Antibody Fv variants against the FAD assembly factor SdhE from Alphaproteobacteria

Target sequence: MYIINNIGFFMKNEFQNKLIYRSWHRGTKELDLILGNFIENNISSMKEEEIKLYEELLASEDPEIYNWIVKLENSPNKSLDILIKKIRSYLQSNNIDVLN

Starting Fv, numbered sequentially along VH and VL: VH: QVQLQESGPGLVKPSETLSLTCTVSGGSISSRGYYWGWIRQPPGKGLEWIGSIVNLDFTLYNPSLKSRVTISVDTSKNQFSLKMNSMTAADTAVYYCARAGGYQEYNGYQYPIDYFDYWGQGTLVTVSS VL: QSALTQPPSVSGAPGQRVAISCTGSSANIRTGSYVHWYQQLPRTAPKLLIYGNDERASGVPDRFSGSQSGTSASLVITGLQPEDEADYFCQSLDSREDAQVFGTGTKVTVL

Here is the predicted structure of the unmutated complex.
């Protein structure tokens, strides 16, 4: 119900829309495809804590993000690692071609 | 075909606020997926991105200008605007409005566009006492 | 704000090949980045020339080509024509700042 949380809804929508924008605008084809597709299709089912972790992921350097998701390197902490595994699982399930 | 036209004063006094408007024709500023931006060029120098309004949802600004710039939209007039406070002689430039956005298809995937495909003709703004 | 680095000028005779480099940092140009190019004729607005590293905009002749490798991109003009005398700017995204960044510009002179 879109009225219940008008101020929170407005702030979440702008915040979430900016996260979607940042996910599509990493400036490389591979990361745009990975992150843009993931967040557009998953953000509505993600909890607040998970969205904050996703924001933390986006603040990381692009080579690090690529290495964690595509080259299967471990990230710096367990919470982020769980999110990264969710992203990998999404890519595999949707046959998105940048994983090799 | 989309066309953009800048309008506003050509002369601004130091410390005052520049106010420019870009009028869009041949298309709607309310169309989702487009980014509407301002770029400036000091005489004889290069291009500097000032900021863009994205999908009419939020704005992105050049970090070096962010504290004194506001970009806004008026959908009823099909226009977007630039306000820049505290003008100095260093702000003398040609100011362009431009459109970016939409999606491009590649190998069955859609990618957002981040290049400016339509530009206004530009308007010179001189900051002079 | 860090501009992308381009040579200030390049020149060539009609029919020759010229190349313009565009160099950034890993924050704005790296392997797989998109780099775009604009042509600016005297006293006119910039016009999109090349997008996505190597795609020509509508109406752009095939003597214009682009490429990207490492932290650099290149615009090449073969068969140089007098009407190619203009300023050329590259553009990329600084993904840390969510900011569009233009190159310093290169003047192409046709001798």
């Amino acid at each position: 119900m879109y009225i219940i949380n008008n101020i929170g809804f407005f702030m979440k929508n702008e915040f979430q829309n900016k996260l979607i924008y940042r996910s599509w605008h990493r400036g490389t084809k591979e990361l745009d495809l990975i992150l843009g597709n993931f967040i557009e299709n998953n953000i509505s089912s993600m909890k607040e804590e998970e969205i904050k972790l996703y924001e933390e992921l986006l603040a990381s350097e692009d080579p690090e993000i690529y290495n964690w998701i595509v080259k299967l390197e471990n990230s710096p902490n367990k919470s982020l690692d769980i999110l990264i595994k969710k992203i990998r699982s999404y890519l595999q399930s949707n046959n998105i071609d940048v994983l090799n | 075909q989309v066309q953009l036209q800048e309008s506003g004063p050509g002369l601004v006094k130091p410390s005052e606020t520049l106010s420019l408007t870009c009028t869009v024709s041949g298309g709607s500023i309310s169309s989702r997926g487009y980014y509407w931006g301002w770029i400036r060029q000091p005489p004889g120098k290069g291009l500097e991105w000032i900021g863009s309004i994205v999908n009419l949802d939020f704005t992105l600004y050049n970090p070096s200008l962010k504290s004194r710039v506001t970009i806004s939209v008026d959908t009823s007039k099909n226009q977007f605007s630039l306000k820049m406070n505290s003008m100095t002689a260093a702000d003398t430039a040609v100011y362009y409005c431009a459109r970016a956005g939409g999606y491009q298809e590649y190998n069955g995937y859609q990618y957002p566009i981040d290049y400016f495909d339509y530009w206004g003709q530009g308007t010179l703004v001189t900051v002079s006492s | 704000q860090s501009a992308l680095t381009q040579p200030p000028s390049v020149s060539g005779a009609p029919g020759q090949r010229v190349a313009i480099s565009c160099t950034g940092s890993s924050a704005n140009i790296r392997t797989g980045s998109y780099v775009h190019w604009y042509q600016q004729l005297p006293r006119t607005a910039p016009k999109l020339l090349i997008y996505g590293n190597d795609e020509r905009a509508s109406g752009v002749p095939d003597r214009f080509s682009g490429s990207q490798s490492g932290t650099s991109a290149s615009l090449v003009i073969t068969g140089l024509q007098p009407e190619d005398e203009a300023d050329y700017f590259c553009q990329s995204l600084d993904s840390r700042e969510d900011a569009q960044v233009f190159g310093t510009g290169t003047k192409v002179t046709v001798l």

All structures and binding effects here are computed estimates, and none was measured.

1. The first variant combined VH I113P, VH D114G and VL R96T. VH Ile113 had no steady target contact, VH Asp114 grazed target His25, and VL Arg96 formed a salt bridge with target Glu61. The predicted effect on binding was unfavorable, and no reliable pose emerged. Adjacent proline and glycine may have reshaped CDR-H3, and threonine cannot form a salt bridge, but these causes could not be separated.

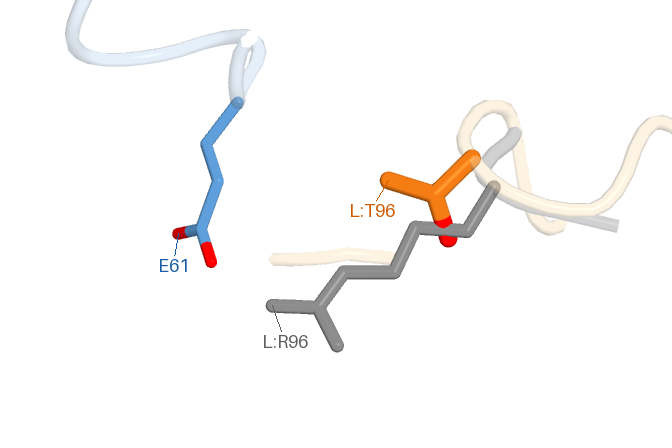
VL R96T beside target Glu61, with the old side chain gray, the new one orange and target residues blue. In every panel, a dashed line is a polar contact in that particular model; the text goes by what most predictions agree on, which may be fewer bonds.

2. VH F58L was paired with VL S95G. VH Phe58 lay against target Glu14, Asn17, Lys18 and Tyr21, and VL Ser95 against target Arg26. With both in place, predicted binding was about the same as for the baseline. Leucine kept all but the Glu14 contact, while glycine only brushed target Arg22. A new salt bridge from VL Asp98 to target Lys18 may have offset the loss of the one from VL Arg96 to Glu61.

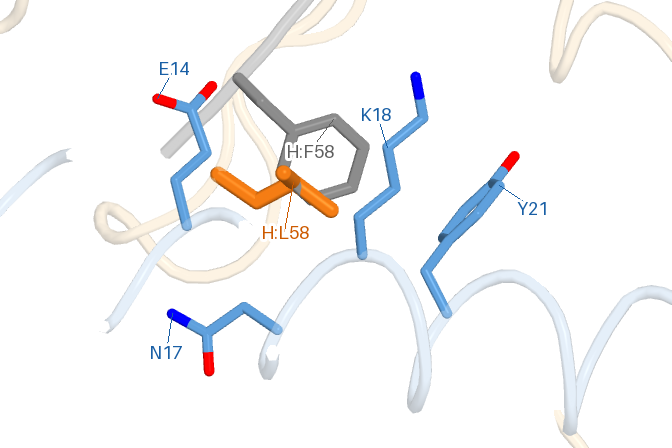
VH F58L with target Glu14, Asn17, Lys18 and Tyr21.

3. VH F58Y added a hydroxyl to the ring on that same helical patch. In the modelled complex, the variant bound about as favorably as the baseline. Tyrosine covered the same residues, so the hydroxyl apparently offered little.

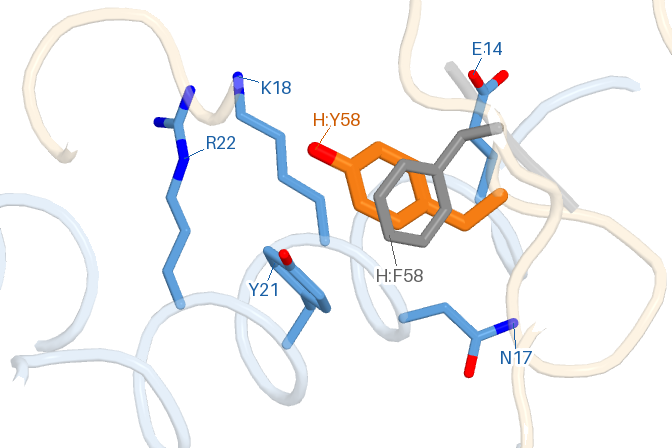
VH F58Y with target Glu14, Asn17, Lys18, Tyr21 and Arg22.

4. VL Y34H and VL L93M changed residues resting on target Gly27 to Lys29 and on His25, respectively. The computed effect on binding was essentially neutral. Histidine kept the packing and added hydrogen bonds to target Asp32 and, backbone to backbone, Gly27, while methionine also reached target Tyr21. The extra polar bonds may only have repaid the cost of displacing water.

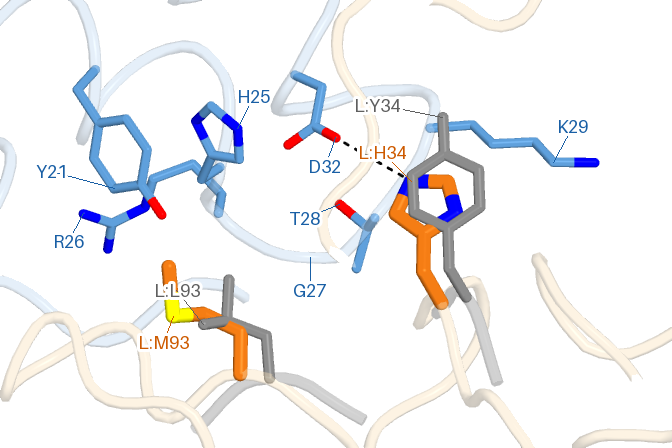
VL Y34H and L93M with target Tyr21, His25 to Lys29 and Asp32.

5. VH Y106F removed the hydroxyl from a CDR-H3 residue that had only glancing contact with target Lys29. Expected binding stayed close to that of the baseline. Phenylalanine settled against Lys29 but gained no other partner, suggesting that the hydroxyl mattered little.

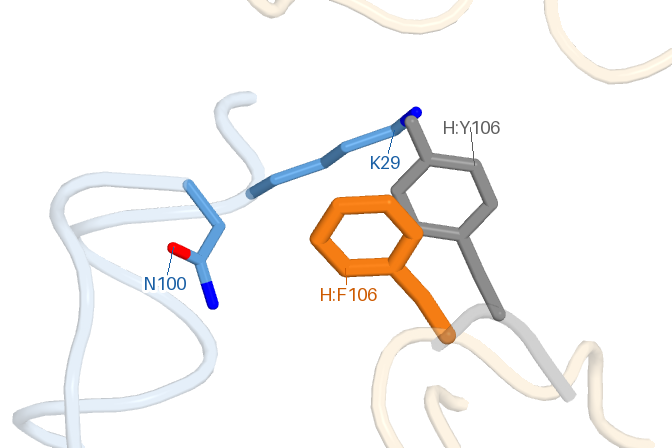
VH Y106F with target Lys29 and Asn100.

6. VH Y106W enlarged that ring, and VH Y109R replaced a tyrosine resting on target Leu33. In the model, this variant bound more favorably and became the baseline. Tryptophan spanned target Lys29, Leu33 and Val98, while arginine lay against target Ile96 and hydrogen-bonded to the Asn94 backbone. The pair probably helped by engaging the target's C-terminal tail while keeping Leu33 covered, though neither mutation was tested alone.

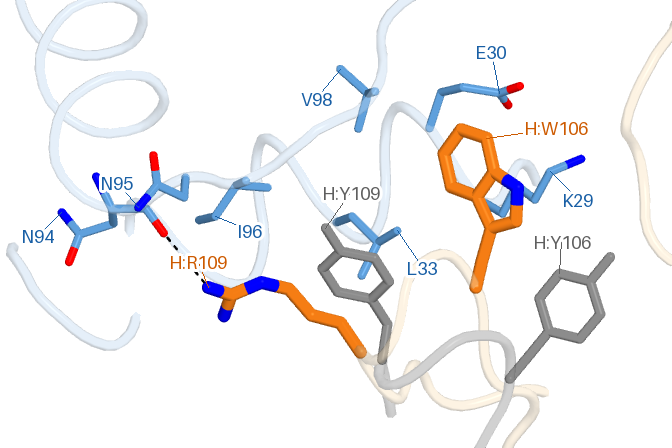
VH Y106W and Y109R with target Lys29, Leu33, Asn94, Ile96 and Val98, the old binder laid onto the new pose.

7. VH R109L, P112S and D114N came together. VH Arg109 held the target's tail, VH Pro112 sat against target Trp24 and His25, and VH Asp114 hydrogen-bonded to His25. The predicted effect was strongly unfavorable, leaving no trustworthy pose. Leucine cannot make arginine's side-chain hydrogen bond, serine loosens the backbone and asparagine removes a charge, so any of them could have unsettled CDR-H3.

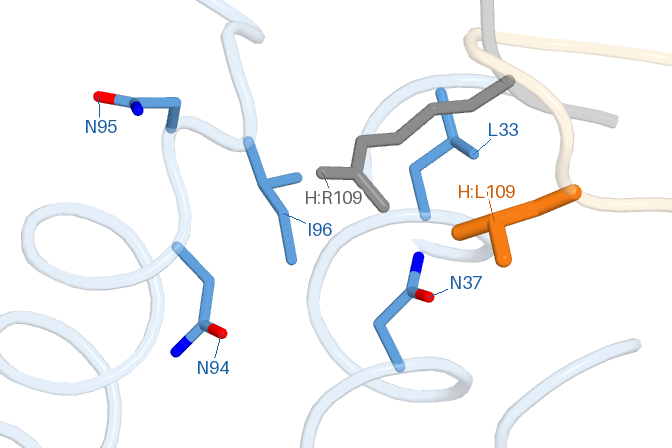
VH R109L with target Leu33, Asn37 and Asn94 to Ile96, the variant laid onto the earlier design's pose.

8. VH P112R replaced the proline on target Trp24 and His25. Alongside it, VL S95N changed a serine that lay against target Arg26 and hydrogen-bonded to its backbone. With these mutations, predicted binding was weaker than for the baseline. Arginine only skimmed target Tyr2, Trp24 and His25, and asparagine kept the hydrogen bond but lost the packing. A compact, rigid proline plausibly suited this aromatic patch better, although the VL mutation may have contributed.

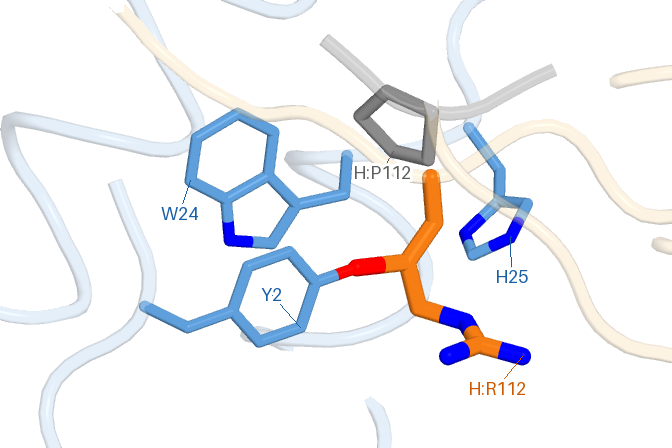
VH P112R with target Tyr2, Trp24 and His25.

9. This variant carried VH D57N, VH Y111Q and VL R30Y. VH Asp57 brushed target Glu14 and Asn17, and VH Tyr111 covered target Trp24, Lys29 and Leu33. VL Arg30 had a salt bridge to target Asp62 and a hydrogen bond to the Arg26 backbone. The modelled complex was less favorable than the baseline. Asparagine hydrogen-bonded to Asn17, and glutamine to the Lys29 backbone, but glutamine left Trp24 and Leu33. The new tyrosine kept the Arg26 bond and traded Asp62 for target Thr28. Losing aromatic cover and a charge pair probably outweighed the new bonds.

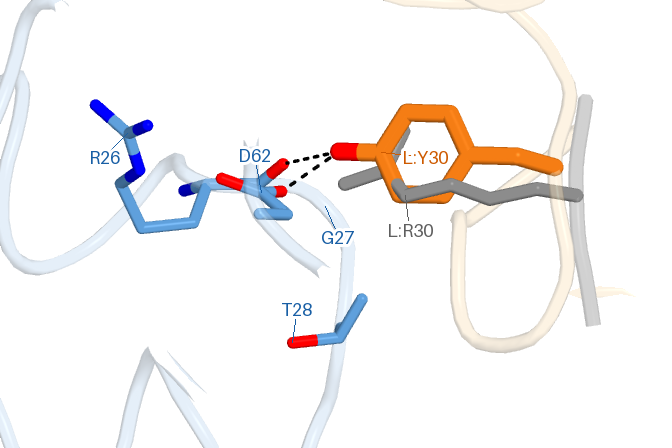
VL R30Y with target Arg26, Gly27, Thr28 and Asp62.

10. VH N55L changed a CDR-H2 residue with no steady target contact. Its computed effect on binding was favorable, and it was carried forward. Leucine made no steady contact either, so the contacts did not explain the gain.

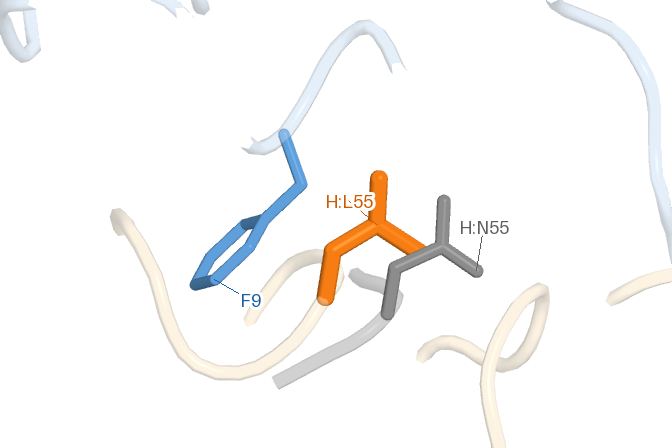
VH N55L with target Phe9.

11. VH L60I was combined with VH N107R. VH Leu60 rested on target Tyr21, and VH Asn107 barely reached target Asp97. With both in place, predicted binding was stronger, and the variant became the baseline. Isoleucine stayed on Tyr21. Arginine formed a salt bridge with Asp97 and hydrogen bonds to the target backbone at Asp97 and Leu99. A long cationic side chain suits an acidic tail with exposed carbonyls, making this the likelier contributor, though it was not isolated.

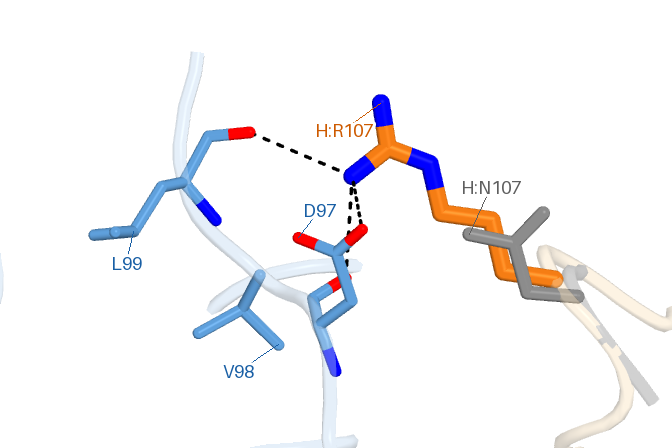
VH N107R with target Asp97, Val98 and Leu99.

12. VH F58G and I60T altered the residues on the target helix from Glu14 to Tyr21, and VL R96Y replaced the partner of target Glu61. In the model, the variant bound far less favorably and had no dependable pose. Stripping nonpolar surface from neighboring positions while removing a salt bridge may have been too much at once.

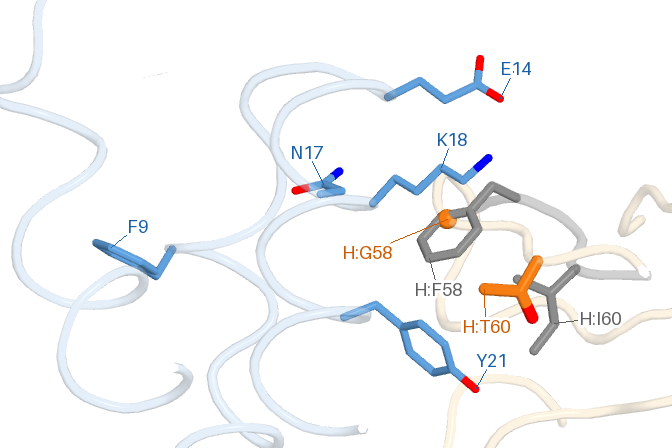
VH F58G and I60T with target Phe9, Glu14, Asn17, Lys18 and Tyr21.

13. VH F58T alone replaced the ring on target Glu14, Asn17, Lys18 and Tyr21. The predicted effect on binding was about nil. Threonine kept only Asn17 and Lys18, but VH Leu55 now met Asn17 and VH Ile60 met Lys18. These neighbors may have compensated for the missing ring.

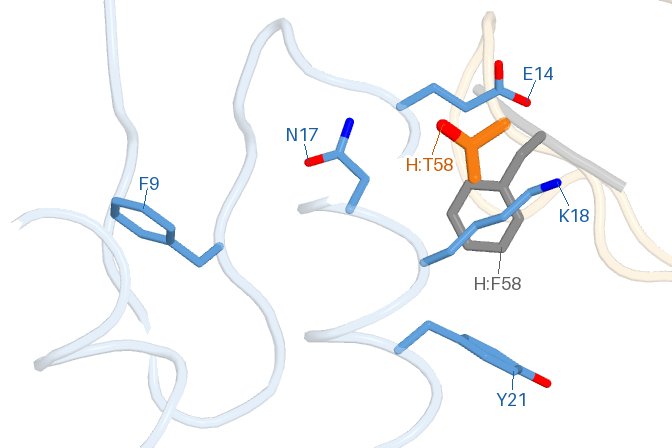
VH F58T with target Phe9, Glu14, Asn17, Lys18 and Tyr21.

14. VH F58T returned with VH Y35D and Y115P. VH Phe58 covered its usual patch, VH Tyr35 grazed target Tyr21 and His25, and VH Tyr115 had no steady contact. With all three in place, expected binding was stronger, and the variant became the baseline. Threonine lay against target Asn17 and Lys18 and hydrogen-bonded to Asn17. Aspartate only brushed target Tyr2 and Tyr21, and proline made no steady contact. Since F58T alone had been neutral, the gain presumably needed one or both of the others, perhaps through loop shape.

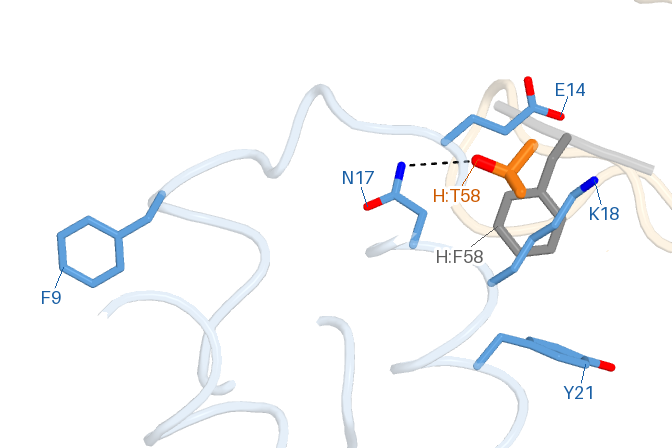
VH F58T in the triple variant, with target Phe9, Glu14, Asn17, Lys18 and Tyr21.

15. VL E97L changed a CDR-L3 residue with no steady target contact. The modelled variant bound about as favorably as the baseline and was not kept. Leucine also stayed clear of the target, which probably explained the indifference.

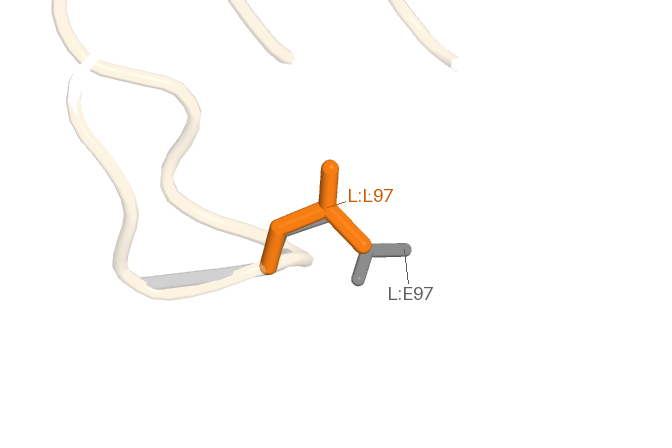
VL E97L, with no target residue close enough to be drawn.

Variant 14 was the best overall, with a confidently modelled interface and far better predicted binding than the start. It carried VH Y35D, N55L, F58T, L60I, Y106W, N107R, Y109R and Y115P, with VL unchanged.

Final sequence: VH: QVQLQESGPGLVKPSETLSLTCTVSGGSISSRGYDWGWIRQPPGKGLEWIGSIVLLDTTIYNPSLKSRVTISVDTSKNQFSLKMNSMTAADTAVYYCARAGGYQEWRGRQYPIDPFDYWGQGTLVTVSS VL: QSALTQPPSVSGAPGQRVAISCTGSSANIRTGSYVHWYQQLPRTAPKLLIYGNDERASGVPDRFSGSQSGTSASLVITGLQPEDEADYFCQSLDSREDAQVFGTGTKVTVL

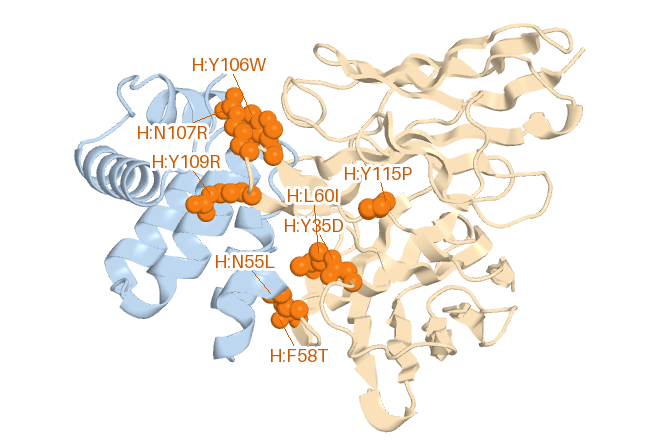
The whole final complex, with the target pale blue, the binder pale orange and side chains that differ from the start as orange spheres.

The predictions favored a CDR-H3 that bridged the target's Lys29 to Leu33 helix and its C-terminal tail. That meant large aromatics at VH 106 and 111, and arginines at VH 107 and 109 for Asp97 and the tail backbone. They also favored keeping VH Pro112 against target Trp24 and VH Asp114 bonded to His25. In CDR-H2, aliphatic residues at VH 54 and 60 covered target Tyr21, and leucine was preferred to asparagine at VH 55. VH 58 accepted aromatics, leucine or threonine.

In VL, Tyr34, Leu93 and Ser95 lined the target's His25 to Thr28 loop, and Arg30, Arg96 and Asp98 faced target Asp62, Glu61 and Arg22, respectively. The predictions argued against combinations that replaced VH Pro112, Asp114 or Tyr111, removed either of those VL arginines, or thinned VH 58 and 60 together. Each of these cautions rested on variants with several mutations.